A tryptophan on a β-strand offered its broad indole ring to any partner approaching this site on the target, an exonuclease from Actinomycetes. A second tryptophan lay on a helix of the same surface, amid positively charged arginines and lysines.

Target sequence: MSPTAPLVFLDTETTGLHPDRRIWELAMIRVTEKTERTVSVFVADVDLAQADLKALQLGRFHDRHPNHRPTTGPNPEPLPSGVWSLQEATVAQKVEAWTRGATIVGAVPSFDTEGLAAMLRRHGLCPSWHHRLVCVESMALPHVGWGTDGRPMGLAALAEKLDIEHEDADLHTALADAQLAQRIFEHLVVTR

Starting minibinder, 87 residues: MKEEIVELLLILKEDKMSEKQVKKLAKVLFKKMDVENMSDEEFEELLEDIKFFFDIDEEDIDFIKDKDISEDEFDELMEYLDSRYLR

Modelled complex:
Amino acid sequence: MSPTAPLVFLDTETTGLHPDRRIWELAMIRVTEKTERTVSVFVADVDLAQADLKALQLGRFHDRHPNHRPTTGPNPEPLPSGVWSLQEATVAQKVEAWTRGATIVGAVPSFDTEGLAAMLRRHGLCPSWHHRLVCVESMALPHVGWGTDGRPMGLAALAEKLDIEHEDADLHTALADAQLAQRIFEHLVVTR
Amino acid sequence: MKEEIVELLLILKEDKMSEKQVKKLAKVLFKKMDVENMSDEEFEELLEDIKFFFDIDEEDIDFIKDKDISEDEFDELMEYLDSRYLR
Repeated sequence: MSPTAPLVFLDTETTGLHPDRRIWELAMIRVTEKTERTVSVFVADVDLAQADLKALQLGRFHDRHPNHRPTTGPNPEPLPSGVWSLQEATVAQKVEAWTRGATIVGAVPSFDTEGLAAMLRRHGLCPSWHHRLVCVESMALPHVGWGTDGRPMGLAALAEKLDIEHEDADLHTALADAQLAQRIFEHLVVTR
Repeated sequence: MKEEIVELLLILKEDKMSEKQVKKLAKVLFKKMDVENMSDEEFEELLEDIKFFFDIDEEDIDFIKDKDISEDEFDELMEYLDSRYLR
């Protein structure tokens, strides 16, 4: 039995782990029976007032964010195809549209949906994704067992265990992590 | 081929943008970017960018955006097109 509602594989990069964290990068992969669409977005006007420096360092914020990365000329380098930099108000509208009625899939997607719900609320929108989230790290437990630390395996360890291509940790982005979650999900569905 | 952009503009005029905004977008597309002389590959990328911005997907009828864009959103689109295709 295949899902009949859209799936959205998503991942976010944030300014911290605390409740006042802000999302500064988001990727969404929306899959229906007929289509698959992908977007990668930076939040151009992200509020850094409560930012945790370690969180920004882990995401390479100062290397990657279009408004905070180094520039050396009159015309900054353009973002890659399919990568946008948008105001948070516009990002919130995209999130609402792309996730409407969808099952959200990711690595610990509850963390992402908590931040996204706060973002939607700030802009007068309401989340309408389905309440049952799919965490690929939890989904993998019966297939691969527990990690060496006695907890479910994280994305990178799962990718290695399942022999699935993934990015070096120093080079990953929200899009790379969303794509990896998608590949793991699809692998686990096939090998059920 | 290039008819696809005219059809898209008509859709946008009906539901997503003011007539003034459509005229500005059409001017950029046809006069500054010269879409009639784009390669097929670059033209397809442009169509996908515009469809993304306006949440248009002919194959996913549940994937729709119900309201007109704001002036700030329109300015974001115009800046994207300038940065991506004109610089």

Every structure and every effect on binding described here was computed, not measured.

In the starting model, the binder's Asp49, Phe52 and Phe53 on helix 3 and Tyr80 on helix 4 gathered around the strand tryptophan, target Trp84. In the loop between those helices, the binder's Asp55, Asp57 and Asp60 formed salt bridges with target Lys94, Arg37 and Arg30, respectively. Each variant was made by replacing binder residues in the best design so far.

Our calculations indicated that the first variant, I11L with D62S, was neutral toward complex formation. Position 11, on helix 1, had no steady target contact with either side chain, and serine in the loop gave up only Asp62's glancing approach to target Arg30. Binder Lys67 also left target Gln93, at no evident cost. The starting design was retained.

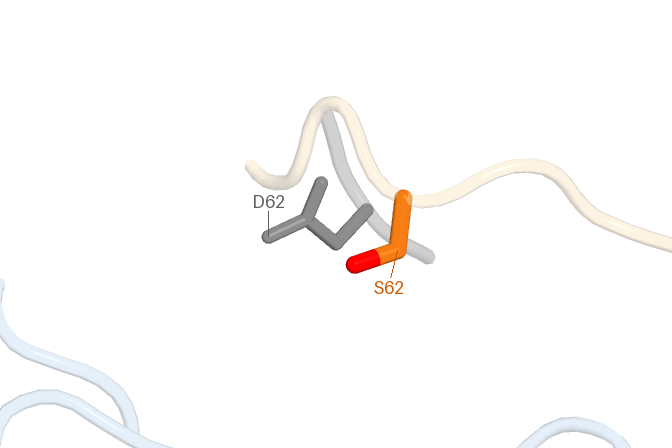
Close-up of D62S, with the old side chain gray and the new one orange; target residues, blue in other close-ups, are too distant to be drawn. The close-ups each come from a single predicted structure, whose polar contacts are dashed; the description keeps to bonds found in a majority of the models.

With E48W, F53W, E73T and Y80F, predicted binding came out far weaker than for the starting design. The binder could no longer be placed reliably, so its new contacts were unknown. Its Phe53 and Tyr80 had both rested against target Trp84, and enlarging one ring while removing the other's hydroxyl may have spoiled that fit.

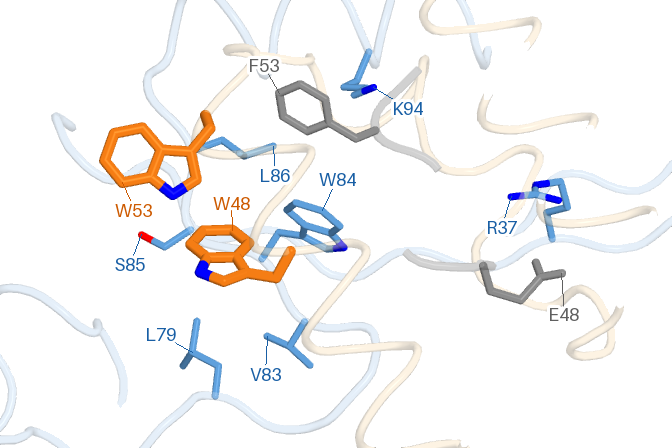
F53W and E48W laid onto the earlier design's pose, with target residues including Arg37, Trp84 and Lys94.

After F52K, F53L, E59M and S83L, the binder was expected to bind far more loosely. No dependable complex emerged. Binder Phe52 had lain against target Val39, Trp84, Lys94 and Trp98. A lysine there would bring positive charge to a largely nonpolar patch beside another lysine, a plausible penalty, although the accompanying replacements could also have contributed.

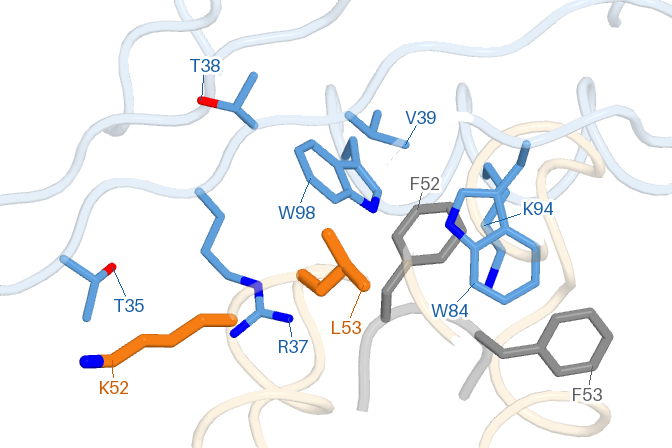
F52K and F53L superimposed on the earlier pose, with target residues including Val39, Trp84, Lys94 and Trp98.

With E59D, Y80A and R84Y applied, modelled binding was greatly reduced. The binder's position became uncertain. Its Tyr80 had covered part of target Trp84, which alanine's methyl group could hardly do, and its Arg84 had hydrogen-bonded to target Ser81. Losing either interaction might have mattered.

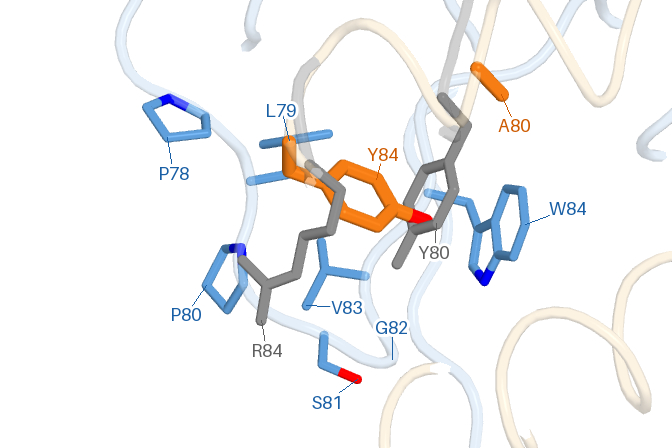
R84Y and Y80A, with the target segment from Pro78 to Trp84.

In terms of predicted binding, the combination of F52M, E59D, K65S and K67H was an improvement over the starting design. Binder Met52 kept the packing against target Val39, Trp84 and Trp98 and the backbone hydrogen bond to target Lys94, suggesting that a flexible nonpolar chain could stand in for the ring. Binder Asp59 still touched target Thr35, to which binder Asp57 gained a hydrogen bond, while the new Ser65 and His67 made no lasting contact. No single replacement could be credited, and all four were carried forward.

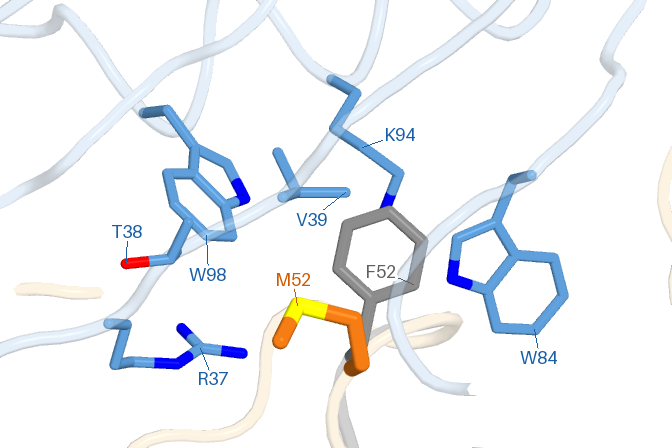
F52M, with target residues including Val39, Trp84, Lys94 and Trp98.

Our calculations indicated that D55E, D57Q, L77Q and Y80E together strongly disfavored complex formation. They left no trustworthy arrangement to inspect. Binder Asp55 had both paired with target Lys94 and hydrogen-bonded to target Trp98, a geometry that glutamate's extra methylene might upset. The variant also removed the charge at position 57 and exchanged a ring beside target Trp84 for a carboxylate.

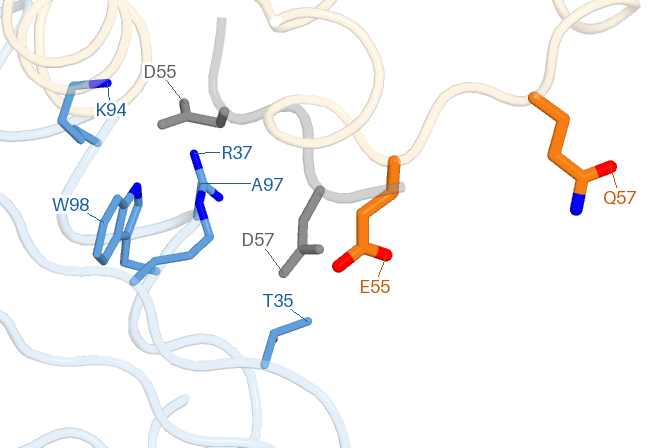
D55E and D57Q laid onto the earlier pose, with target Thr35, Arg37, Lys94, Ala97 and Trp98.

With D55V, D57L, E76H and R84F, computed binding came out much weaker than for the best design so far. The docking was again unresolved. Two carboxylates had been stripped from a loop facing basic target residues. A third was lost on helix 4, where binder Glu76 had hydrogen-bonded to target Thr90 and the backbone of target Gln87. The replacements probably could not reproduce these polar interactions.

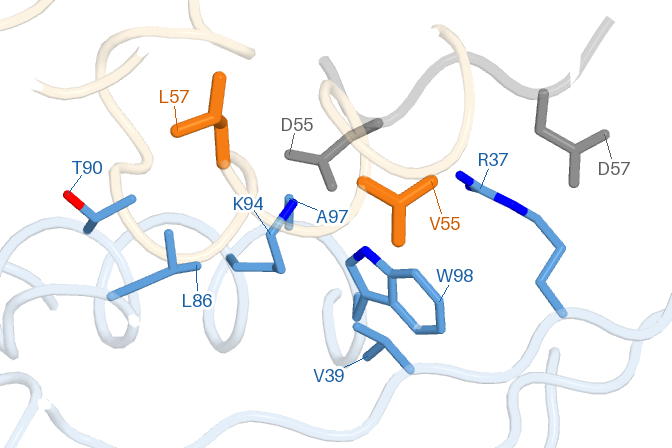
D55V and D57L superimposed on the earlier pose, with target residues including Arg37, Lys94 and Trp98.

After E45Y and D57E, the binder was predicted to bind more loosely. The new tyrosine on helix 3 only grazed target Ser81. Binder Glu57 kept a hydrogen bond to target Thr35 and reached target Arg30, but binder Asp60 lost its own salt bridge to that arginine, and binder Asp59 slipped off the threonine. The longer side chain may simply have competed with its neighbors.

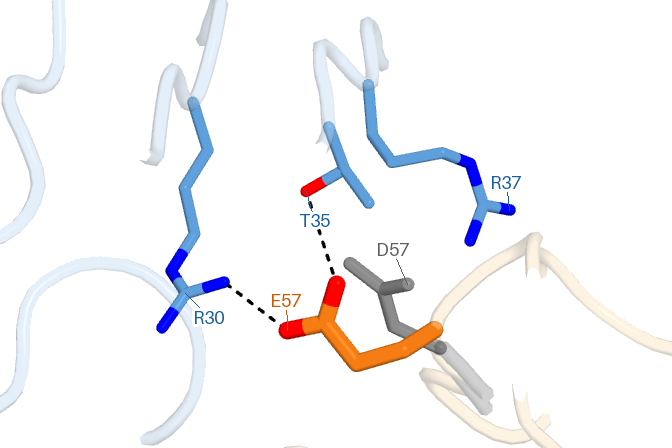
D57E, with target Arg30, Thr35 and Arg37.

With M33I and D72K applied, predicted binding was enhanced. Neither position, on helices 2 and 4 respectively, touched the target steadily before or after. Elsewhere, however, binder Glu48 gained a salt bridge with target Arg37, and the binder's Met52 and Leu77 settled against target Lys94 and Trp84, respectively. The benefit was presumably indirect, perhaps a small adjustment of the helices. This variant became the best design so far.

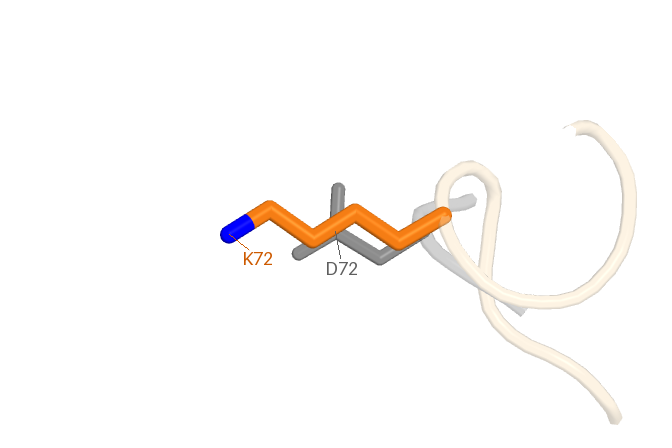
D72K, with no target residue near enough to be drawn.

In terms of modelled binding, I33F with K51F was a large step backward. Position 33 remained away from the target, and Phe51 on binder helix 3 merely brushed target Arg37, as lysine had. Yet the binder lost its Glu48 salt bridge, along with packing against target Lys94 and Gln93. A bulky ring at position 33 might have disturbed the fold, but its effect was not isolated.

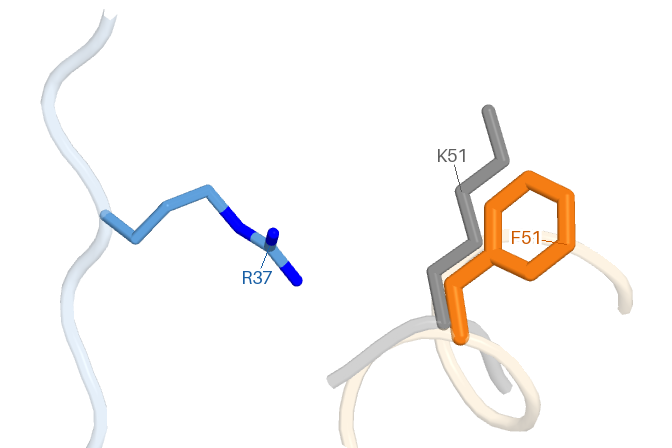
K51F, with target Arg37.

Our calculations indicated that K51Y with D55I disfavored complex formation. Binder Tyr51 scarcely reached target Arg37. The new isoleucine lay against target Lys94, Ala97 and Trp98 but could supply neither the salt bridge nor the hydrogen bond of aspartate. Hydrogen bonds from the binder's Met52 and Asp57 also disappeared. Nonpolar packing and a new salt bridge between binder Asp66 and target Arg100 apparently did not compensate.

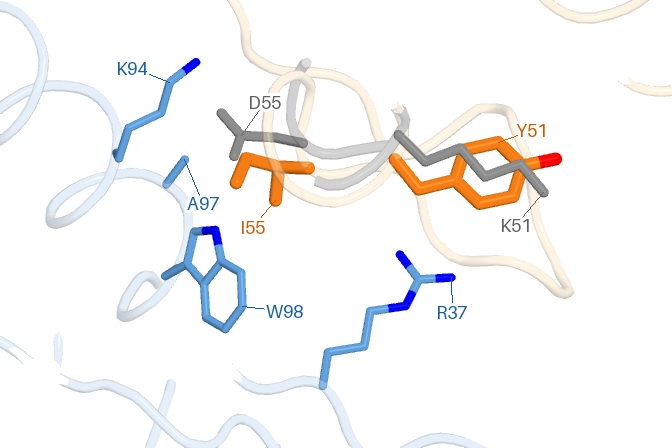
D55I and K51Y, with target Arg37, Lys94, Ala97 and Trp98.

With F53N, D55Y, H67A and E73T, predicted binding came out far weaker than for the best design so far. No convincing placement was found. All four original residues had touched the target, including binder His67 at target Gln93 and binder Glu73 at target Thr90. Losing both the ring at position 53 and the charge at position 55 offered a plausible explanation.

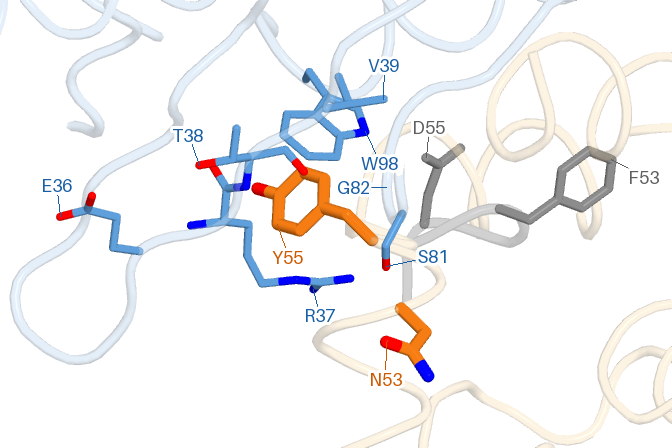
D55Y and F53N laid onto the earlier pose, with target residues including Arg37, Val39 and Trp98.

After F53Y, I56G, F63L and E73S, the binder was expected to bind much more loosely. Its orientation on the target was poorly defined. Binder Ile56 had made a backbone hydrogen bond to target Arg37, and glycine, though capable of that bond, may have made the loop too flexible. The variant also added a hydroxyl to the ring at position 53 and removed binder Phe63, which had leaned on target Arg30, Ala97 and Trp98.

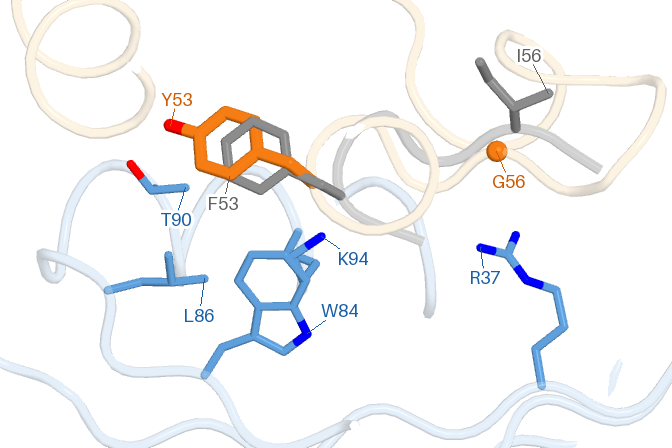
F53Y and I56G, with target Arg37, Trp84, Leu86, Thr90 and Lys94.

With E45D, D59P and R87Y applied, computed binding was sharply reduced. Binder position 45 stayed marginal, position 59 shifted from target Thr35 to Lys34, and the binder's last residue moved from target Asn75 to Pro78. The salt bridge with target Arg30 passed from binder Asp60 to Asp57. Proline may have constrained the loop unfavorably, but these exchanges did not explain so large a decline.

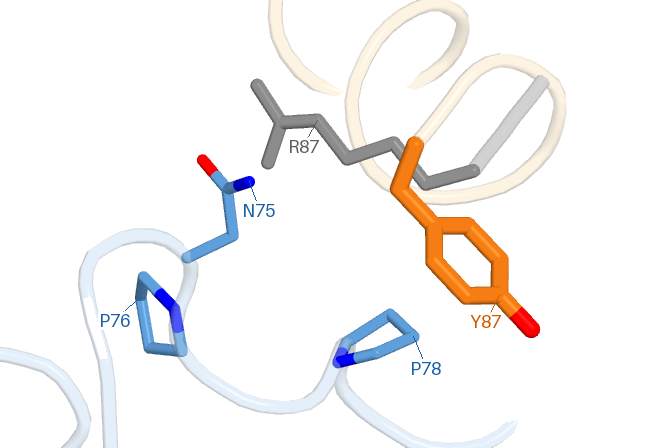
R87Y, with target Asn75, Pro76 and Pro78.

In terms of predicted binding, I64A with H67Q was a step backward. Binder Ala64 preserved the backbone hydrogen bond to target Arg100, but glutamine did not maintain histidine's contact with target Gln93. The binder's Met52, Ile56 and Leu77 also lost interactions, suggesting that one or both of the replaced loop residues had helped to position other parts of the interface.

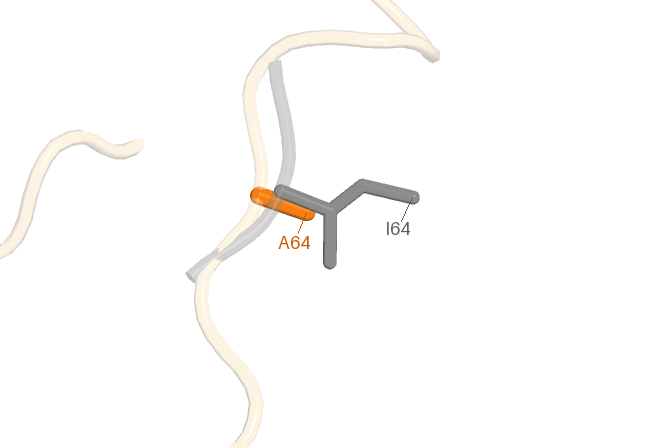
I64A, with no target residue close enough to be shown.

Our calculations indicated that M17I, K51Y and I64L together strongly favored complex formation. Binder position 17 had no steady target contact, and position 51 still only skimmed target Arg37. Binder Leu64, however, retained the backbone hydrogen bond to target Arg100 and added packing against target Arg30, Ala97 and Trp98. Leucine branches farther from the backbone than isoleucine and may have fitted this patch more comfortably, though it was not tested alone. Binder Asp49 also regained contact with target Trp84, binder Asp57 took over from Asp60 at target Arg30, and binder Glu48 lost its salt bridge. All three replacements were kept.

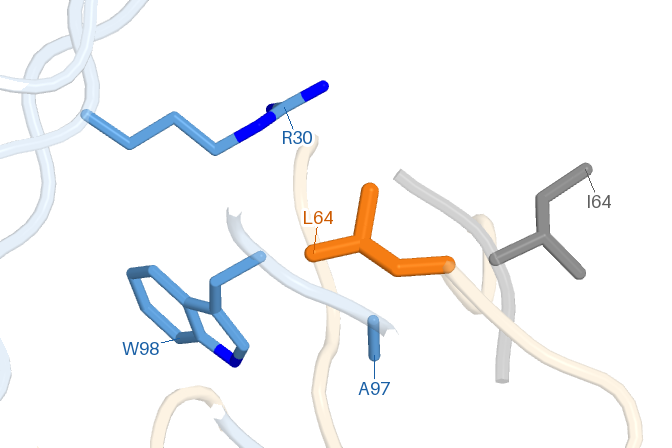
I64L, with target Arg30, Ala97 and Trp98.

With Y51E, L64I and H67R, modelled binding came out far weaker than for the best design so far. Binder Glu51 gained a salt bridge with target Arg37, and binder Arg67 engaged target Gln93 much as histidine had. Isoleucine now touched the same patch as leucine but lacked the backbone hydrogen bond to target Arg100. Binder Asp49 left target Trp84, while binder Glu45 gained a hydrogen bond to target Ser81. These mixed changes did not readily account for the size of the loss, and the variant was set aside.

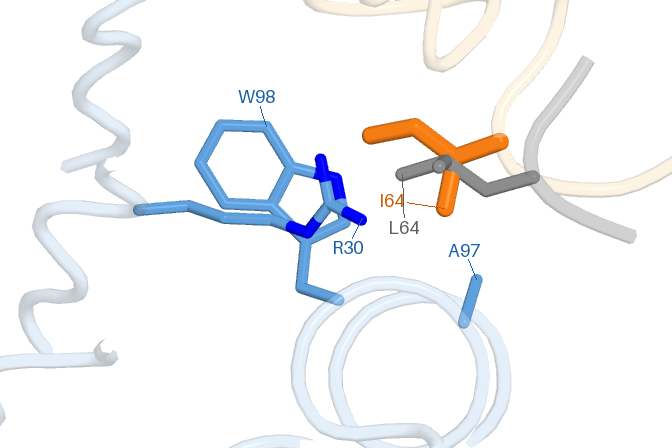
L64I, with target Arg30, Ala97 and Trp98.

The best design overall therefore carried M17I, M33I, K51Y, F52M, E59D, I64L, K65S, K67H and D72K. Its interface was modelled with confidence, and its predicted binding was far better than that of the starting design.

Final sequence: MKEEIVELLLILKEDKISEKQVKKLAKVLFKKIDVENMSDEEFEELLEDIYMFFDIDEDDIDFLSDHDISEKEFDELMEYLDSRYLR

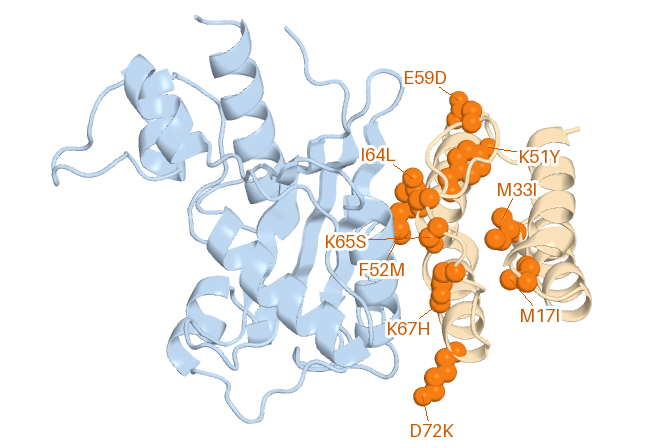
The whole final complex, with the target pale blue, the binder pale orange and the side chains that differ from the start as orange spheres.

For this target, the predictions favored a binder that covered both tryptophans. The binder's Met52, Phe53, Leu77 and Tyr80 supplied nonpolar and aromatic surface around target Trp84, while its Met52 and Leu64 met target Trp98. Methionine served at position 52, and the best design had leucine at 64, combining side-chain packing with a backbone hydrogen bond. Every variant that altered Phe53 or Tyr80 of the binder fared far worse, although always in company with other replacements.

Around this core, the predictions favored short acidic side chains in the binder's loop: Asp55 for target Lys94 and Trp98, Asp57 for target Arg30, and Asp59 for target Arg37. Hydrogen bonds from binder His67 to target Gln93, binder Glu76 to target Gln87 and Thr90, and binder Arg84 to target Ser81 extended the interface. The changes to avoid, as far as grouped replacements could show, were lengthening or neutralizing the aspartates at 55 and 57, placing charge at 52 or 80, and introducing glycine at 56 or proline at 59. An added salt bridge did not ensure better predicted binding when established packing or hydrogen bonds were lost alongside it.